Substitutions in a minibinder against enamine deaminase RidA

The target is enamine deaminase RidA, with the sequence: MTISRSNPEGLHATPGYHHVTVVPAGRTAYLAGQCPLDPSGDLVGAGDLVLQVDQVVANTLVTLRSVGAGPEHVVRTVIYVASADRSALVSAWQRLTASPLSAAFSTASTLVGVAQLGYPGQLVELDVTAVLPD

The starting design is an 89-residue minibinder: GKLSEEEFKEILENLKEQYGLSDAQLAALEKIVKEFLGPDSIEEAMEDPEFFERFIEYLKDSGLSKKDQYIADSLARTIVYKAKKKKEQ

Folding the sequences together gives this model.
């Protein structure tokens, strides 16, 4: 079964994501929003967006591997950045797309600034959906 | 503060597990990070916002893949962060 990613004519150019991702029938994994917490539940990189992104990447990779999936199986992302500053959103995107999780961001993706995230000091959260390989 | 050998070892083992690294990959990354981030440099890195820009430029000439450059940078940032957290205790 093949995941299809496309950018139809008449839409703006993107910085790497695709406007449309089509997923055939199969098993789908909905990951909980991944937060920049270590295994003990402590925030990693307080005040440091880049280090928080790195922790979220690592946690997302662990979660994907737990169901036998990798970044290439990701079919939807939503990226939350707790900042009113658009440059923080750009920085988070750039760090994510340079990471070992980079293939995940070729899919249908949303990047949004929010006022707060759930854990104290949390600057970034990543919501990922993946299809499981056969 | 200064991280113990055990603390460095724990950071490295967590990195290996989280990124699925071989022992050879981990050793190569550790070597490059320690060349740039020696014991005296950790305290400098805590105080200098441009330190990691210099490290990224160093990594571009290292021969590492782009993904390994990312992991090396992440390791260096983790070491500095943990040292800073320990100093604040």
């Amino acid at each position: 079964m093949t995941i299809s990613r496309s950018n139809p004519e008449g839409l703006h150019a993107t910085p790497g994501y695709h406007h449309v991702t089509v997923v055939p029938a199969g098993r789908t994994a909905y990951l909980a929003g991944q937060c920049p917490l270590d295994p003990s539940g402590d925030l990693v990189g307080a005040g440091d967006l880049v280090l928080q992104v790195d922790q979220v990447v690592a946690n997302t990779l662990v979660t994907l591997r737990s169901v036998g999936a990798g970044p290439e199986h990701v079919v939807r992302t939503v990226i939350y950045v707790a900042s009113a500053d658009r440059s923080a959103l750009v920085s988070a995107w750039q760090r994510l797309t340079a990471s070992p999780l980079s293939a995940a961001f070729s899919t249908a993706s949303t990047l949004v600034g929010v006022a707060q995230l759930g854990y104290p000091g949390q600057l970034v959260e990543l919501d990922v959906t993946a299809v499981l390989p056969d | 503060g200064k991280l113990s050998e055990e603390e460095f070892k724990e950071i490295l083992e967590n990195l290996k597990e989280q990124y699925g690294l071989s022992d050879a990959q981990l050793a190569a990354l550790e070597k490059i990070v320690k060349e740039f981030l020696g014991p005296d440099s950790i305290e400098e890195a805590m105080e200098d916002p441009e330190f990691f820009e210099r490290f990224i430029e160093y990594l571009k000439d290292s021969g590492l893949s782009k993904k390994d450059q990312y992991i090396a940078d992440s390791l260096a940032r983790t070491i500095v962060y943990k040292a800073k957290k320990k100093k604040e205790q």

All structures and binding effects reported here are computed predictions, and none has been measured.

(1) The first variant substitutes Y to H at position 81, in helix 5 of the binder, and the predicted effect is positive. Y81 hydrogen-bonds to the target backbone at L43 and G45 and rests against V44, G45 and L51. H81 stays against G45 and L51, adds contact with D48, and hydrogen-bonds to the backbone of A46 instead. The shorter ring may fit this target loop more comfortably while still offering a polar group to its backbone. This variant becomes the reference, the best design so far, on which further substitutions are made.

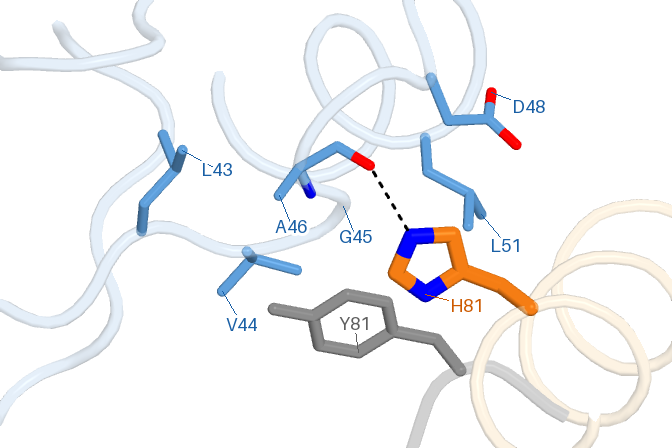
Y to H at position 81 beside target residues L43 to A46, D48 and L51, with the old side chain in gray, the new one in orange and the target's residues in blue. Each close-up shows one of several predicted models, with close polar atoms joined by dashes; the text counts only contacts that most of the models share.

(2) Y to F at position 70 is combined with H to M at position 81, and by the model the variant is less likely to bind. F70 keeps the tyrosine's contacts with target D54, R95, S99 and P100 and adds A98, but it lacks the hydroxyl that hydrogen-bonds to D54. M81 touches only L51, giving up G45, D48 and the backbone bond to A46. Either loss of polar contact could explain the decline, and the reference is retained.

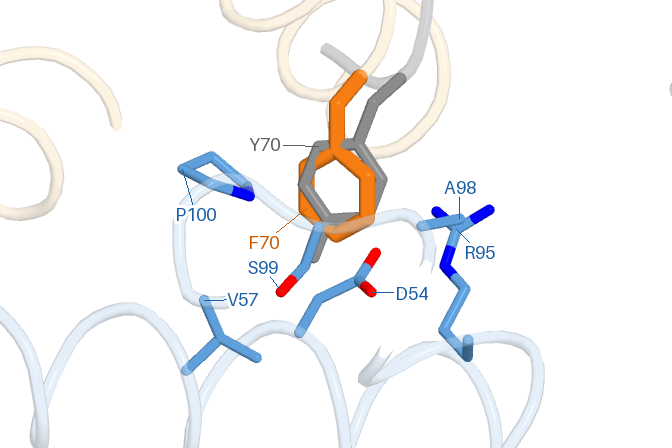
Y to F at position 70, with target residues D54, V57, R95 and A98 to P100.

(3) Substituting F to Y at position 8 has an essentially neutral predicted effect. Neither ring makes lasting contact with the target from this site in helix 1, so the added hydroxyl has no evident partner there. F8 is kept.

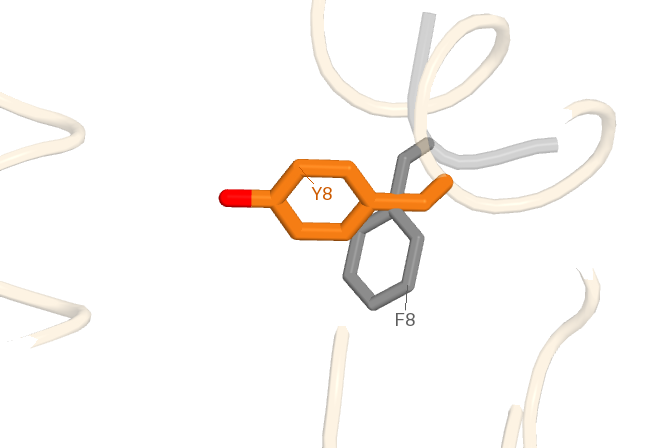
F to Y at position 8, with no target residue near enough to be drawn.

(4) The next variant carries S to T at position 4, F to Y at position 36 and S to N at position 74, and it is more likely to bind, by the model. Position 4, in a loop, and position 36, in helix 2, have no persistent target contact before or after. In helix 5, N74 hydrogen-bonds to target D54, as S74 does. Elsewhere, binder Q18 gains a hydrogen bond to target Q55, while binder K67 loses contact with target P100. The longer amide at 74 might reach D54 with better geometry, but no substitution can be credited individually. All three pass into the new reference.

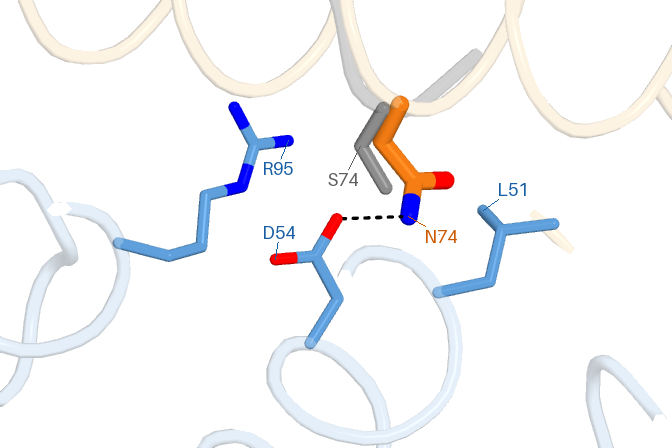
S to N at position 74, with target residues L51, D54 and R95.

(5) With K to E at position 67, the predicted likelihood of binding is about unchanged. This helix 5 lysine no longer engages the target in the reference, and the glutamate does not engage it either, which probably explains why a charge reversal is tolerated. The substitution is not carried forward.

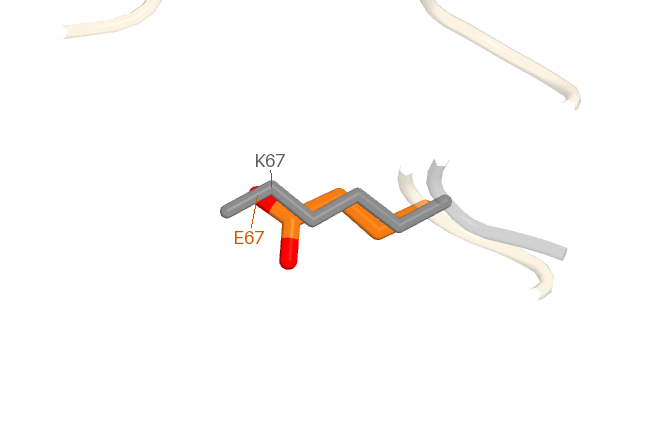
K to E at position 67, where no target residue lies close enough to be shown.

(6) For A to E at position 28, the model predicts no appreciable effect. Both side chains sit in helix 2 without a stable contact to RidA, so the new charge appears to add nothing to the interface. The reference keeps A28.

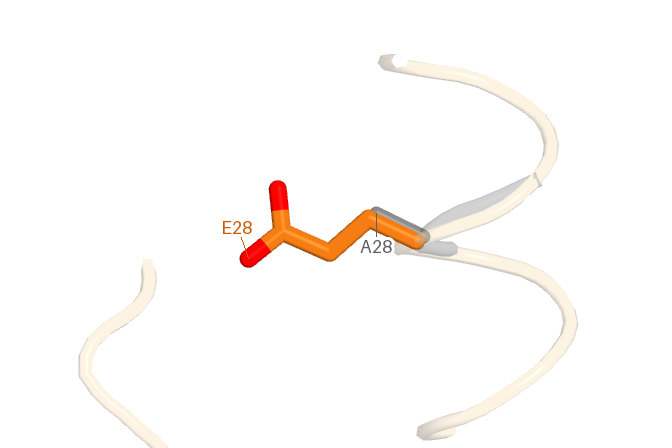
A to E at position 28, with no target residue within drawing range.

(7) N to S at position 74 together with R to K at position 77 has a strongly negative predicted effect. The contacts do not explain it: S74 still hydrogen-bonds to target D54, and K77, like R77, lies against target V50 and L51 near the similarly charged R95. Since earlier designs accommodate S74, the lysine is a plausible suspect, perhaps because it lacks arginine's broad, flat guanidinium group. The two changes are not separated, however, and neither is adopted.

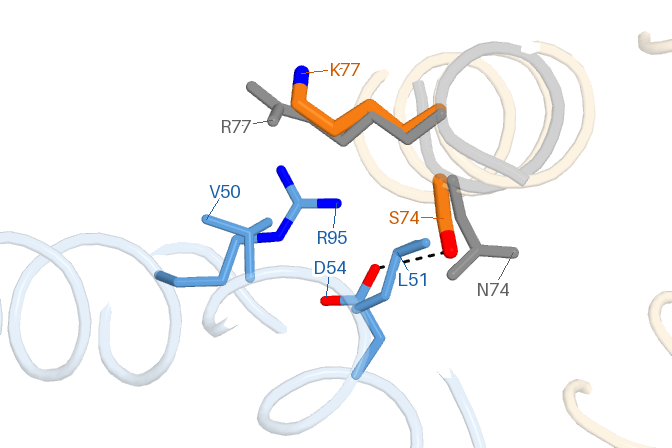
R to K at position 77 and N to S at position 74, with target residues V50, L51, D54 and R95.

(8) A variant with R to W at position 77 and H to Y at position 81 is far less likely to bind, by the model. In the reference, R77 covers target V50 and L51 while H81 holds the adjoining loop. The variant cannot be placed reliably on the target, so its contacts are unknown. Y81 is compatible with the starting complex, which suggests that the rigid, bulky tryptophan, alone or crowded by the tyrosine a turn away, is the greater difficulty. Both substitutions are discarded.

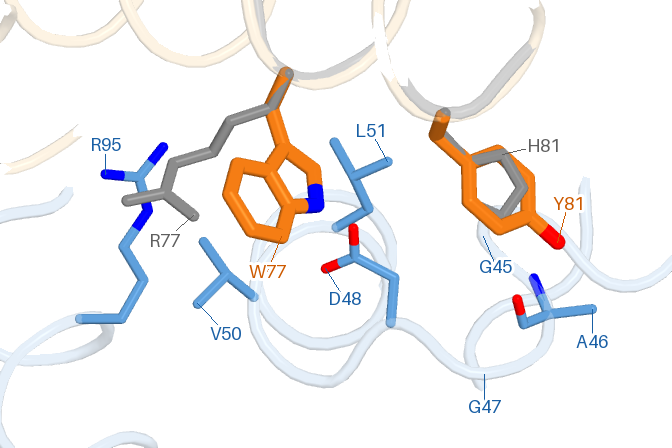
H to Y at position 81 and R to W at position 77, laid onto the reference pose beside target residues G45 to D48, V50, L51 and R95.

(9) H to R at position 81 is made alone, and its predicted effect is strongly negative. H81 fits against target G45, D48 and L51 and bonds to the A46 backbone, whereas with R81 the model finds no dependable binding arrangement. Arginine might seem a natural partner for the acidic D48, but the site appears to prefer a compact polar ring to a long, flexible, charged chain. H81 remains.

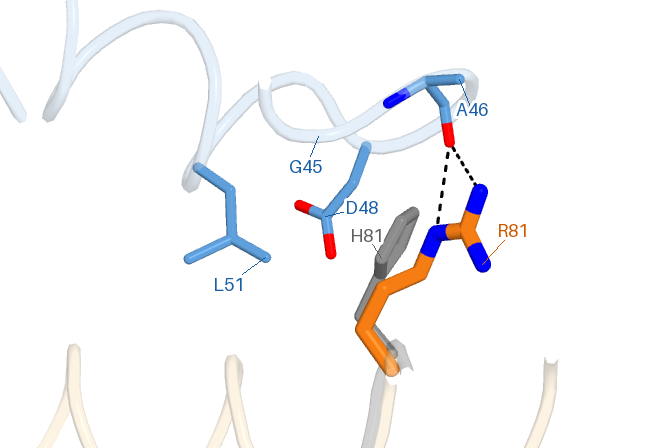
H to R at position 81, with target residues G45, A46, D48 and L51.

(10) Pairing N to E at position 14 with H to R at position 81 makes binding much less likely, by the model. N14, in helix 1, has no regular target contact to lose, and the variant's placement is again uncertain. R81 alone produces such a decline, so little can be learned about E14 except that it does not compensate. The reference stands.

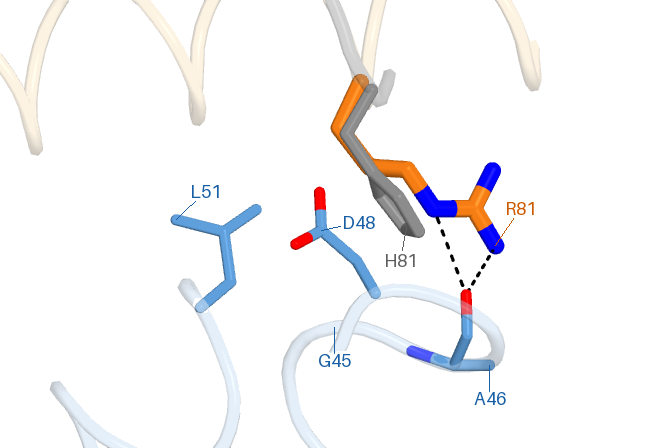
H to R at position 81, with G45, A46, D48 and L51 of the target.

(11) When Q to S at position 18 accompanies H to R at position 81, the predicted effect is negative and large. Q18 reaches from helix 1 to hydrogen-bond with target Q55 and lean on A58. Serine may be too short to do the same, but no trustworthy complex is available to show it, and R81 suffices to account for the outcome. Neither change is kept.

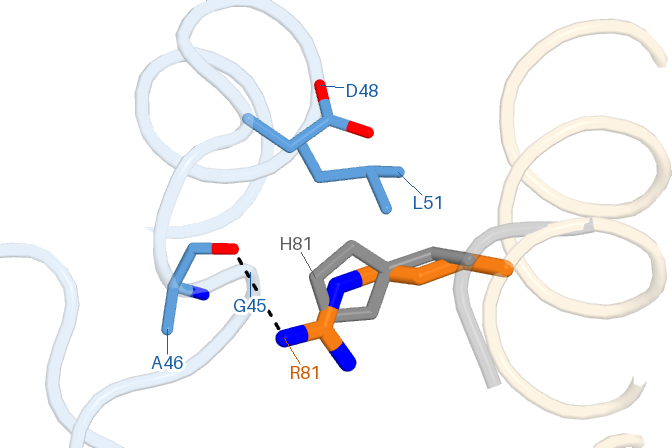
H to R at position 81, shown near target residues G45, A46, D48 and L51.

(12) The single substitution D to L at position 73 leaves the design far less likely to bind, by the model. D73, in helix 5, forms a salt bridge with target R95, and with leucine the binder has no well-defined position on the target. A hydrocarbon side chain can offer arginine neither a countercharge nor a hydrogen bond. The aspartate may also ease the repulsion between target R95 and binder R77. D73 is retained.

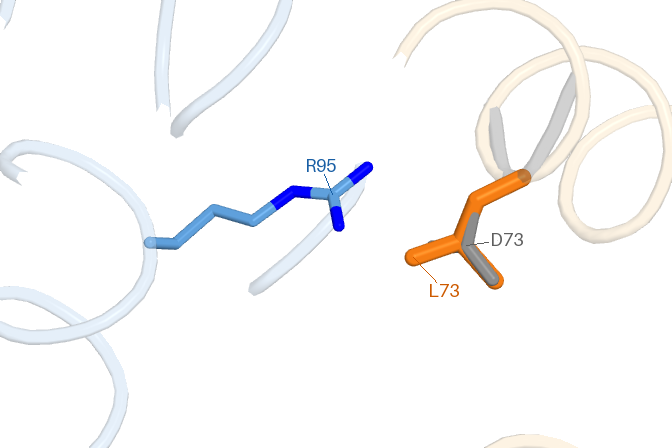
D to L at position 73, laid onto the reference pose next to target R95.

(13) For R to A at position 77, the predicted effect is strongly negative, and the complex can no longer be modelled with confidence. Alanine removes the positive charge near target R95, which might look helpful, but it also removes the long side chain that lies across V50 and L51. That coverage seems to outweigh any repulsion. Considered alongside the lysine and tryptophan variants, this suggests that arginine's particular reach and shape matter. The reference keeps R77.

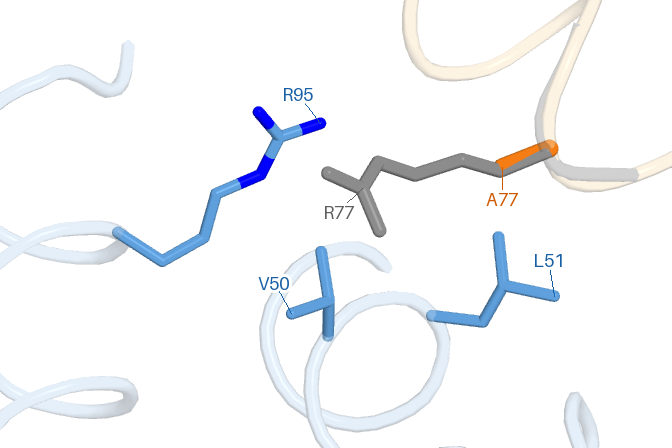
R to A at position 77, with target residues V50, L51 and R95.

(14) Y to W at position 70 and D to N at position 73 together make binding much less likely, by the model. W70 keeps contact with target D54, R95, S99 and P100 and extends to V57, but makes no hydrogen bond to D54. N73 replaces the salt bridge to R95 with a neutral hydrogen bond. Binder N74 now also presses against D54, binder Q18 loses its bond to Q55, and binder R77 is no longer close to R95. The added surface contact apparently cannot make up for weaker polar pairing, although the share of each substitution is unknown. The variant is set aside.

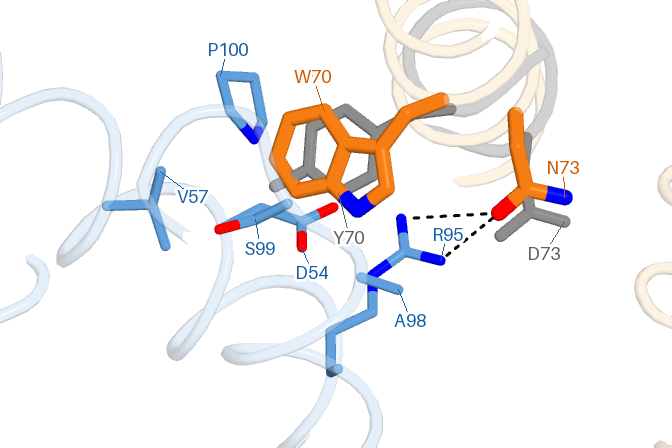
Y to W at position 70 and D to N at position 73, with target residues D54, V57, R95 and A98 to P100.

(15) N to K at position 14 is combined with K to E at position 85, and the predicted effect is positive. Position 14 has no sustained target contact with either residue. In helix 5, K85 rests on target A46, whereas E85 only grazes it. These contacts do not account for the gain, which might arise from charge distribution or helix stability and cannot be assigned to either change. The variant becomes the reference.

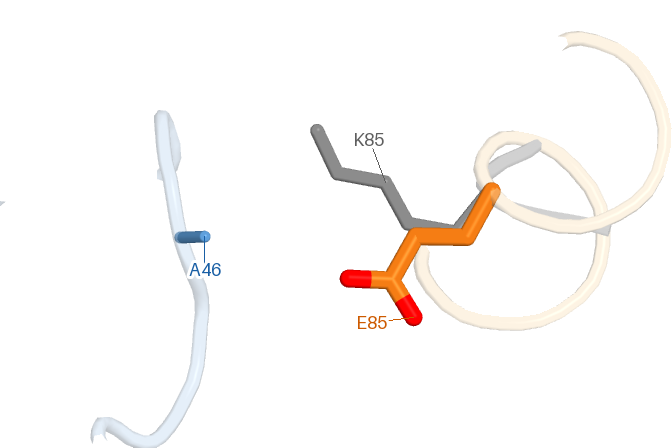
K to E at position 85, with target residue A46.

(16) With Y to F at position 70 and D to E at position 73, the design is less likely to bind, by the model. F70 again adds contact with target A98 and forfeits the hydrogen bond to D54. The longer E73 preserves the salt bridge to R95 and also lies against that side chain, while binder R77 is no longer near it. Every variant that replaces Y70 loses the D54 bond and fares worse, which implicates the hydroxyl, though each also carries a second substitution. The reference is unchanged.

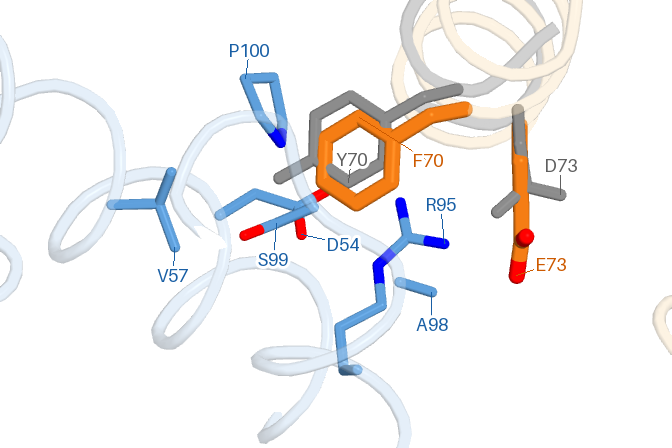
Y to F at position 70 and D to E at position 73, with target residues D54, V57, R95 and A98 to P100.

The best design overall is variant 15. It carries S to T at position 4, N to K at position 14, F to Y at position 36, S to N at position 74, Y to H at position 81 and K to E at position 85. By the model, it is far more likely to bind than the starting design, and its interface is predicted with confidence.

Its sequence is: GKLTEEEFKEILEKLKEQYGLSDAQLAALEKIVKEYLGPDSIEEAMEDPEFFERFIEYLKDSGLSKKDQYIADNLARTIVHKAKEKKEQ

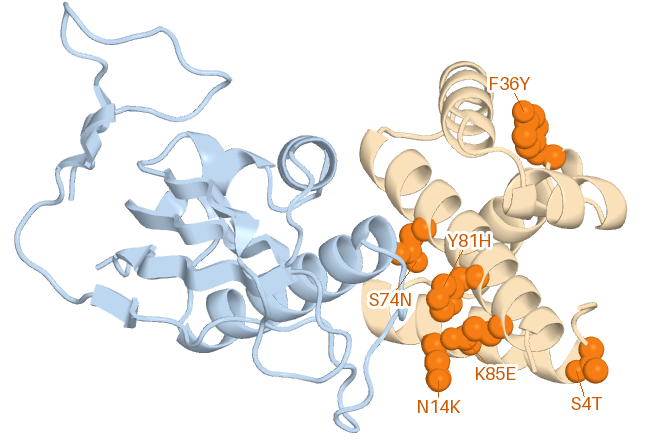
The whole final complex, with the target in pale blue, the binder in pale orange and the side chains that differ from the start as orange spheres.

Against this site on RidA, the predictions favor an interface carried by one face of binder helix 5. Position 70 suits a tyrosine, whose ring meets target R95, S99 and P100 while its hydroxyl bonds to D54. Position 73 suits an acid paired with R95, with aspartate the best-supported choice, and position 74 a small hydrogen-bond donor to D54, asparagine in the best design. Arginine is favored at 77, lying over V50 and L51, and histidine at 81, fitting against G45, D48 and L51 and bonding to the A46 backbone. From helix 1, Q18 adds contacts with target Q55 and A58, though its contribution is not isolated.

The predictions most clearly disfavor leucine at 73, alanine at 77 and arginine at 81. Combined substitutions also advise caution with lysine or tryptophan at 77, and with trading the polar bonds at 70, 73 or 81 for nonpolar contact or weaker pairing. The changes tried at 8, 28 and 67, which have no lasting target contact, make little predicted difference.